The binder covers a mostly helical surface on a bacterial zinc finger DksA/TraR C4-type domain-containing protein. Arginines, glutamates and a histidine share this surface with nonpolar side chains and short stretches of loop.

Target sequence: MDSLAREARDALVQRGERLRSRARPPPSVPEPGSLLSEAERQELLDIDAALQRIAGGQFGRCERCGGAMGRHRLRAIPEARYCMTCATLGR

Starting design, a 93-residue minibinder: SALGRALRRARRLLERGPDYAPEIHRVIRRIERLFAADPRFDPDLAFLAKELRLKHERMVAAGVTRRSRRHFAALAFRYLHVFEEEERPVEAQ

All structures and outcomes here come from a structural model, so they are plausible predictions that have not been checked by experiment.

## Mutant 1: E51M

Q: What happens when E51M puts methionine in the binder's third helix?

A: The replacement is expected to reduce affinity and is not kept. E51 forms a salt bridge with target R73. Methionine rests against target R73 and I77, but that contact apparently cannot make up for the charge pair. Binder L48 also trades target M84 for I77.

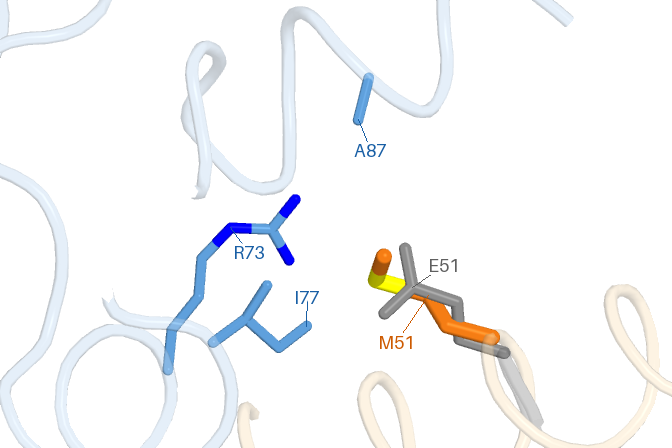
E51M with target R73, I77 and A87, showing the old side chain in gray, the new one in orange and target residues in blue. In every panel, a dashed line is a polar contact in that particular model; the description keeps to bonds found in a majority of the models.

## Mutant 2: A74G

Q: Does A74G, which removes a methyl group from the fourth helix, make a difference?

A: Predicted binding is essentially unchanged. Neither alanine nor glycine makes lasting contact with the target here, and A74 stays.

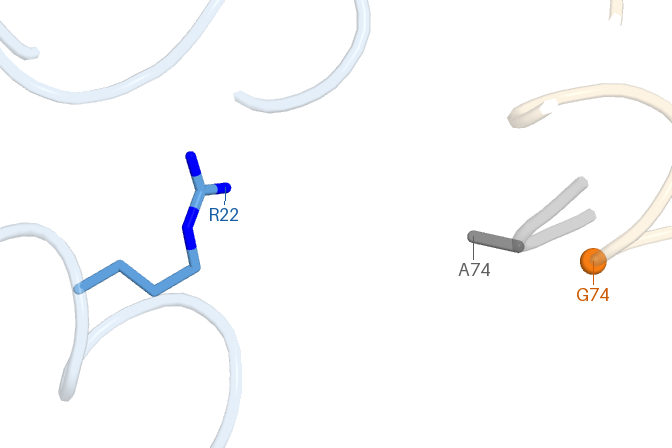
A74G, shown with target R22.

## Mutant 3: D42T

Q: How does D42T, in a binder loop, compare?

A: It fares about the same in the model. Aspartate lies against target H72, while threonine only grazes it, suggesting that this particular contact contributes little. D42 is retained.

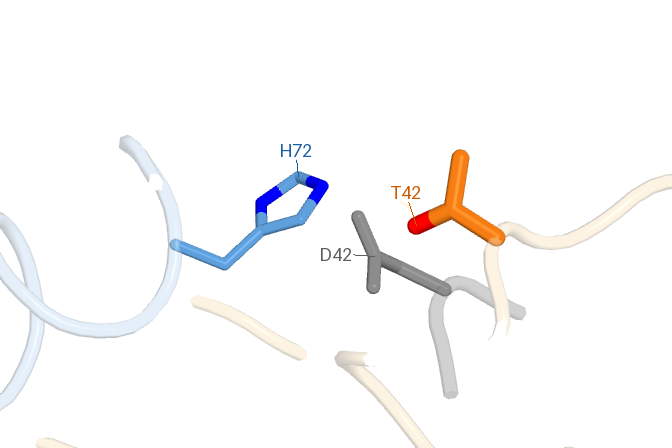
D42T beside target H72.

## Mutant 4: D44E

Q: What does D44E, a longer acidic side chain in the third helix, do?

A: This mutant is predicted to bind more tightly and becomes the best design so far. Aspartate scarcely reaches target G70 and H72. Glutamate settles against target G70, H72 and R73, and hydrogen bonds to the backbone of the latter two. The charge is the same, so the likely benefit is reach: an extra methylene lets the carboxylate meet the backbone.

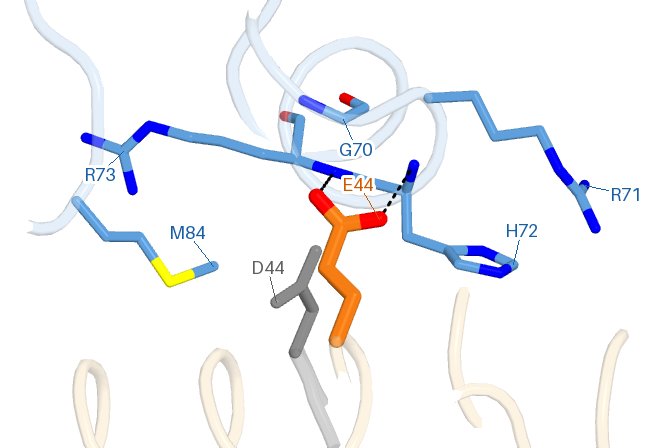
D44E with target G70, R71, H72, R73 and M84.

## Mutant 5: F47V

Q: With E44 in place, what comes of F47V in the third helix?

A: Computed affinity holds steady. Both phenylalanine and the smaller valine touch target M84, so the ring seems unnecessary for that contact. The design keeps F47.

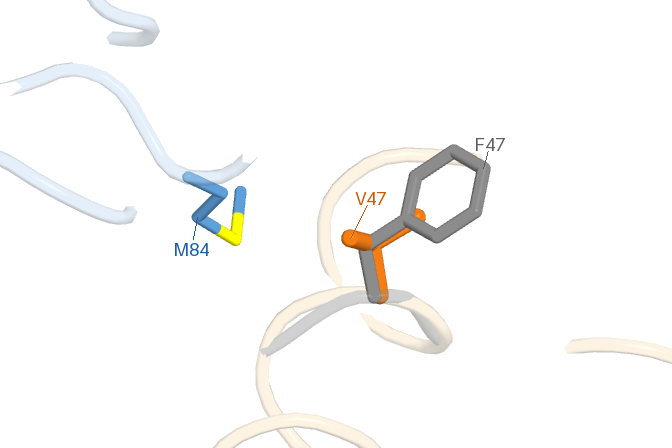
F47V next to target M84.

## Mutant 6: L48Y

Q: How does L48Y, one position along, affect binding?

A: The result is a large predicted loss, so L48 stays. Leucine sits against target H72, R73 and M84. With tyrosine, the model cannot place the binder reliably, leaving no new contacts to interpret. A bulky ring with a polar tip may simply not fit.

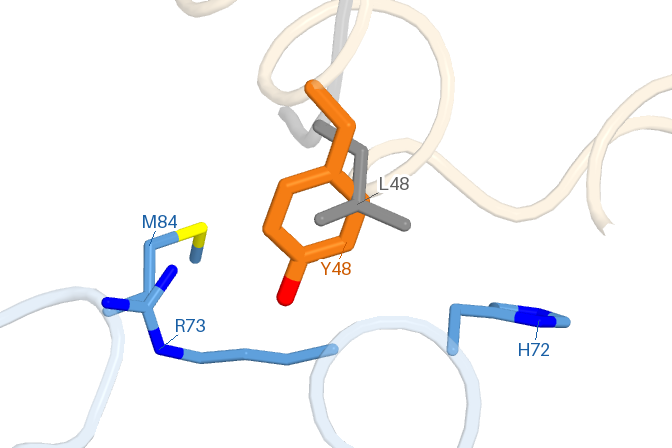
L48Y with target H72, R73 and M84.

## Mutant 7: E86A

Q: What follows from E86A in the fourth helix?

A: No appreciable change in affinity is expected. Glutamate leans on target H72, and alanine gives up that contact at little apparent cost. The replacement is not carried forward.

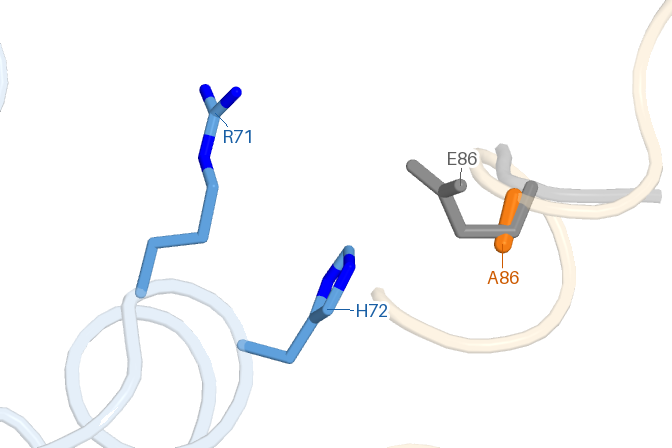
E86A, shown with target R71 and H72.

## Mutant 8: E51I

Q: Back in the third helix, how does E51I fare?

A: It is computed to be strongly unfavorable and is set aside. The salt bridge to target R73 disappears, and isoleucine hardly meets that arginine. Binder L48 loses target M84, although binder F47 picks up target T88. Both nonpolar replacements at position 51 reduce predicted affinity, which points to the value of the charge pair. Isoleucine may cost more because it also lacks methionine's flexible reach.

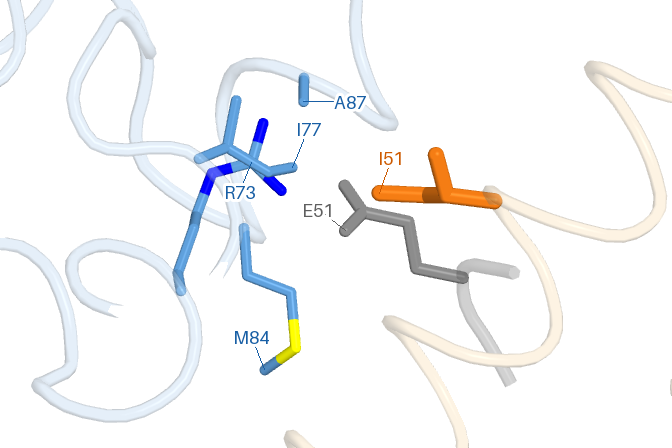
E51I with target R73, I77, M84 and A87.

## Mutant 9: V82N

Q: What if V82N places an amide in the fourth helix?

A: The mutant is predicted to bind much more weakly, and V82 remains. Valine nestles among target H72, R75 and A76. Asparagine exchanges those contacts for a hydrogen bond to the backbone of target H72, probably too little return for losing a snug nonpolar fit and shedding the water around an amide.

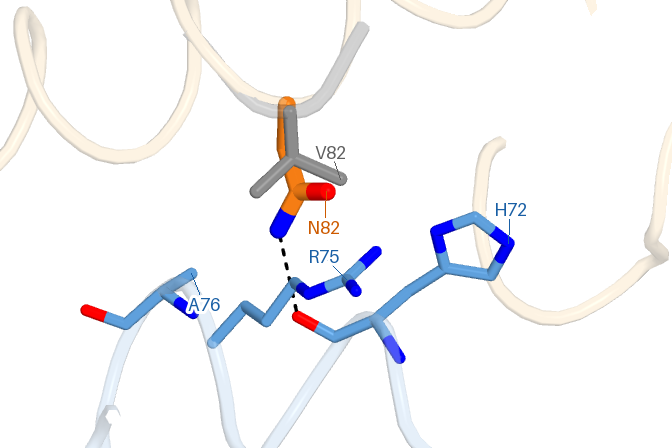
V82N with target H72, R75 and A76.

## Mutant 10: R67N

Q: Does R67N, earlier in the same helix, shift affinity?

A: Predicted binding stays level. Asparagine touches target S37 as arginine does, and binder R70 gains a salt bridge with target E40 without a clear net benefit. R67 is kept.

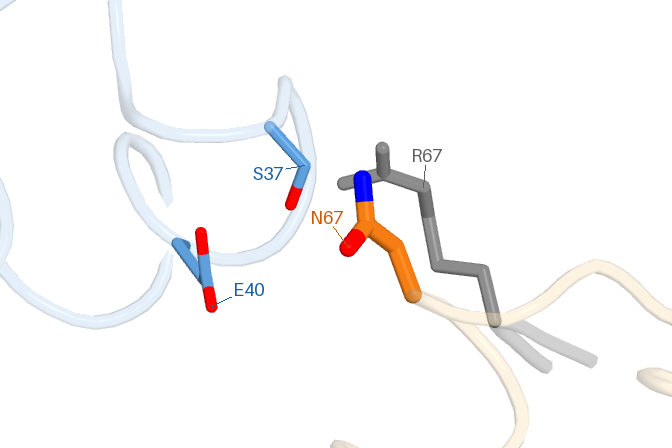
R67N with target S37 and E40.

## Mutant 11: E86I

Q: What is the effect of E86I, a branched nonpolar replacement?

A: It is computed to be neutral and is not adopted. Isoleucine preserves the contact with target H72. Elsewhere, binder E44 gains a hydrogen bond to the backbone of target G70, while binder Y79 loses contact with target A76. Together with E86A, this suggests that position 86 needs no charge.

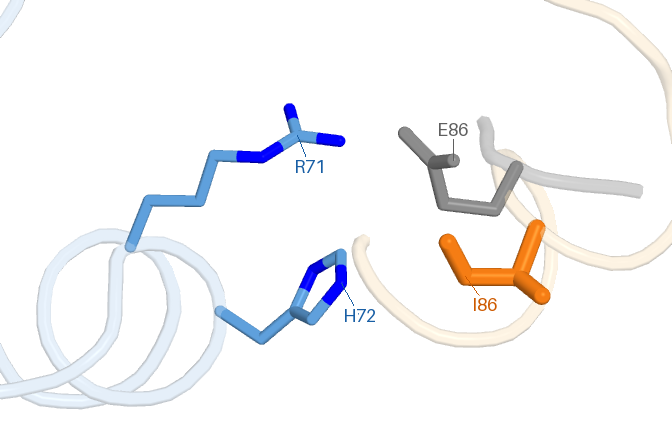
E86I alongside target R71 and H72.

## Mutant 12: R78F

Q: How does the design respond to R78F in the fourth helix?

A: Predicted binding is reduced, so R78 stays. Arginine sits near the similarly charged target R15, but it also forms a salt bridge with target E79 and a hydrogen bond to the backbone of target A76. Phenylalanine contacts target A11, R15 and A76 without either polar bond. Those bonds plausibly outweigh the repulsion. Binder E44 also shifts from target G70 and H72 toward target M84 and a salt bridge with target R73, which may contribute to the outcome.

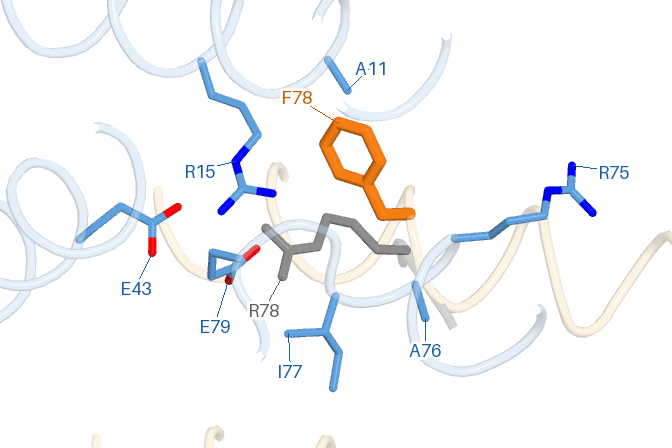
R78F among target residues including A11, R15, A76 and E79.

## Mutant 13: R69H

Q: What about R69H, also in the fourth helix?

A: This replacement is expected to enhance affinity, and it joins D44E in the best design so far. Neither arginine nor histidine consistently touches the target here, so the contacts do not explain the result.

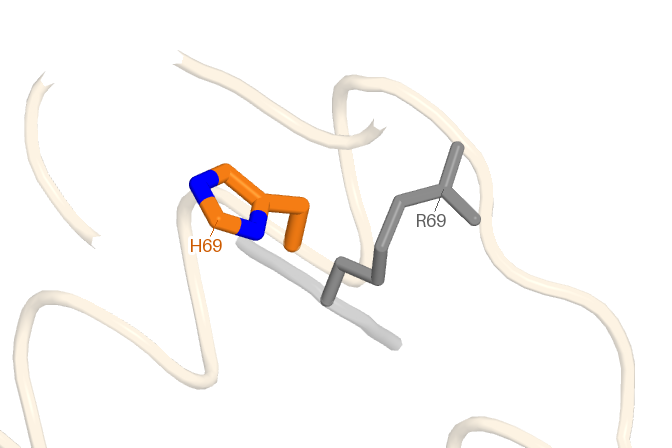
R69H, with no target residue near enough to draw.

## Mutant 14: F47Q

Q: What happens when F47Q makes this third-helix position polar?

A: Modelled affinity is about the same, and F47 remains. Glutamine maintains the contact with target M84, and binder D42 gains a hydrogen bond to target H72. As with valine, the position appears tolerant.

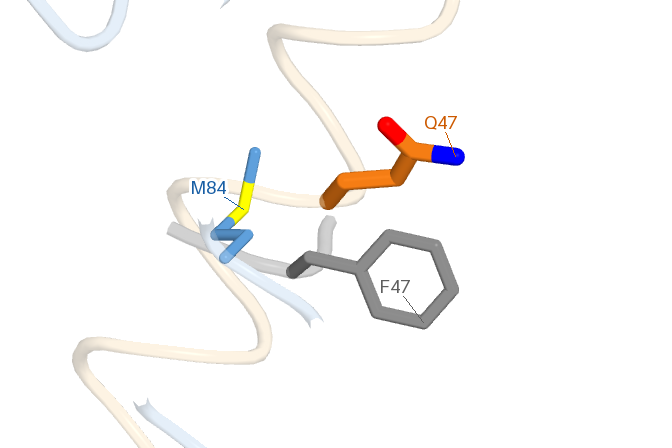
F47Q beside target M84.

## Mutant 15: Y79V

Q: How does Y79V, a smaller side chain in the fourth helix, compare?

A: It brings a predicted gain and is added to the best design so far. Tyrosine lies against target A76 and I77, whereas valine only brushes A76. Meanwhile, binder E44 gains a hydrogen bond to the backbone of target G70 and a contact with target M84. Binder F47 reaches target R73, and binder L48 leaves target M84. Removing the ring may let the third helix seat more favorably.

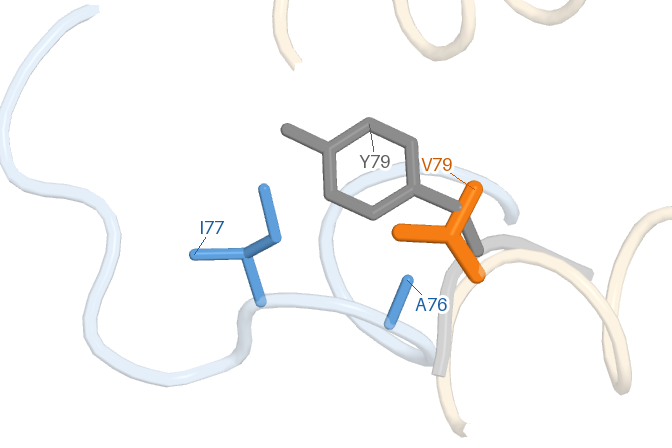
Y79V with target A76 and I77.

## Mutant 16: D19G

Q: Does D19G, in an early binder loop, change anything?

A: Predicted binding is effectively unchanged, and D19 stays. Neither residue engages the target steadily. Binder E51 loses some close contact with target R73, with no evident penalty.

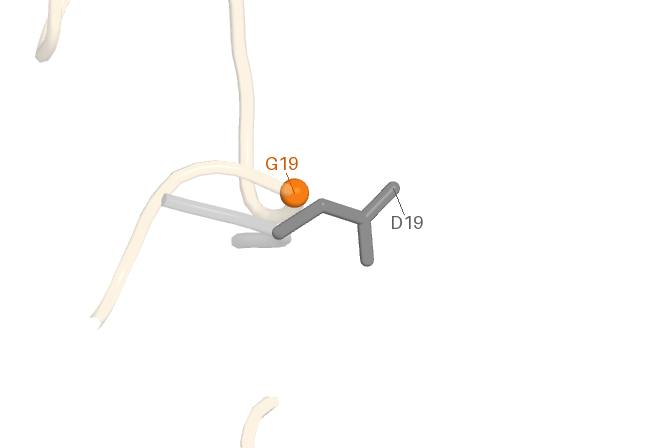
D19G, with no target residue close enough to show.

## What the target wants from a binder

The best design overall carries D44E, R69H and Y79V, and is predicted to bind much more tightly than the starting design.

Final sequence: SALGRALRRARRLLERGPDYAPEIHRVIRRIERLFAADPRFDPELAFLAKELRLKHERMVAAGVTRRSHRHFAALAFRVLHVFEEEERPVEAQ

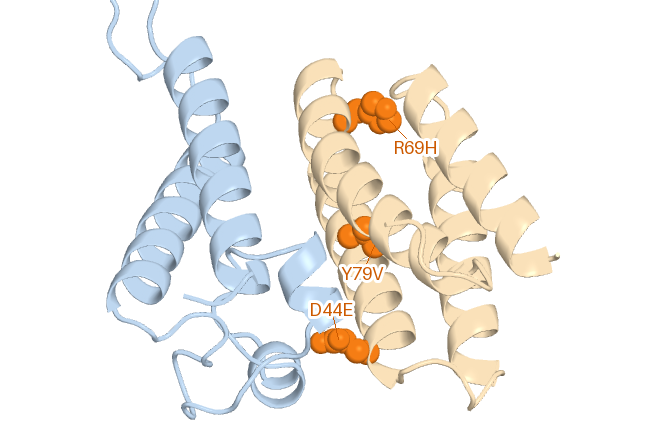
The final complex, with the target in pale blue, the binder in pale orange and the side chains changed by D44E, R69H and Y79V as orange spheres.

The predictions favor a binder whose third and fourth helices grip the target from G70 to E79. On the third helix, they favor glutamate at 44, long enough to reach the target backbone, leucine at 48 for a nonpolar fit, and glutamate at 51 to pair with target R73. On the fourth, they favor arginine at 78 to bond with target A76 and E79, and a compact nonpolar valine at 82. Valine is preferred to tyrosine at binder position 79, as is histidine to arginine at 69, though the latter preference is unexplained.

Binder positions 19, 42, 47, 67, 74 and 86 tolerate the replacements tried. The changes to avoid, according to the predictions, are a bulky tyrosine at 48, a polar asparagine at 82, and nonpolar side chains that give up the salt bridges at 51 and 78.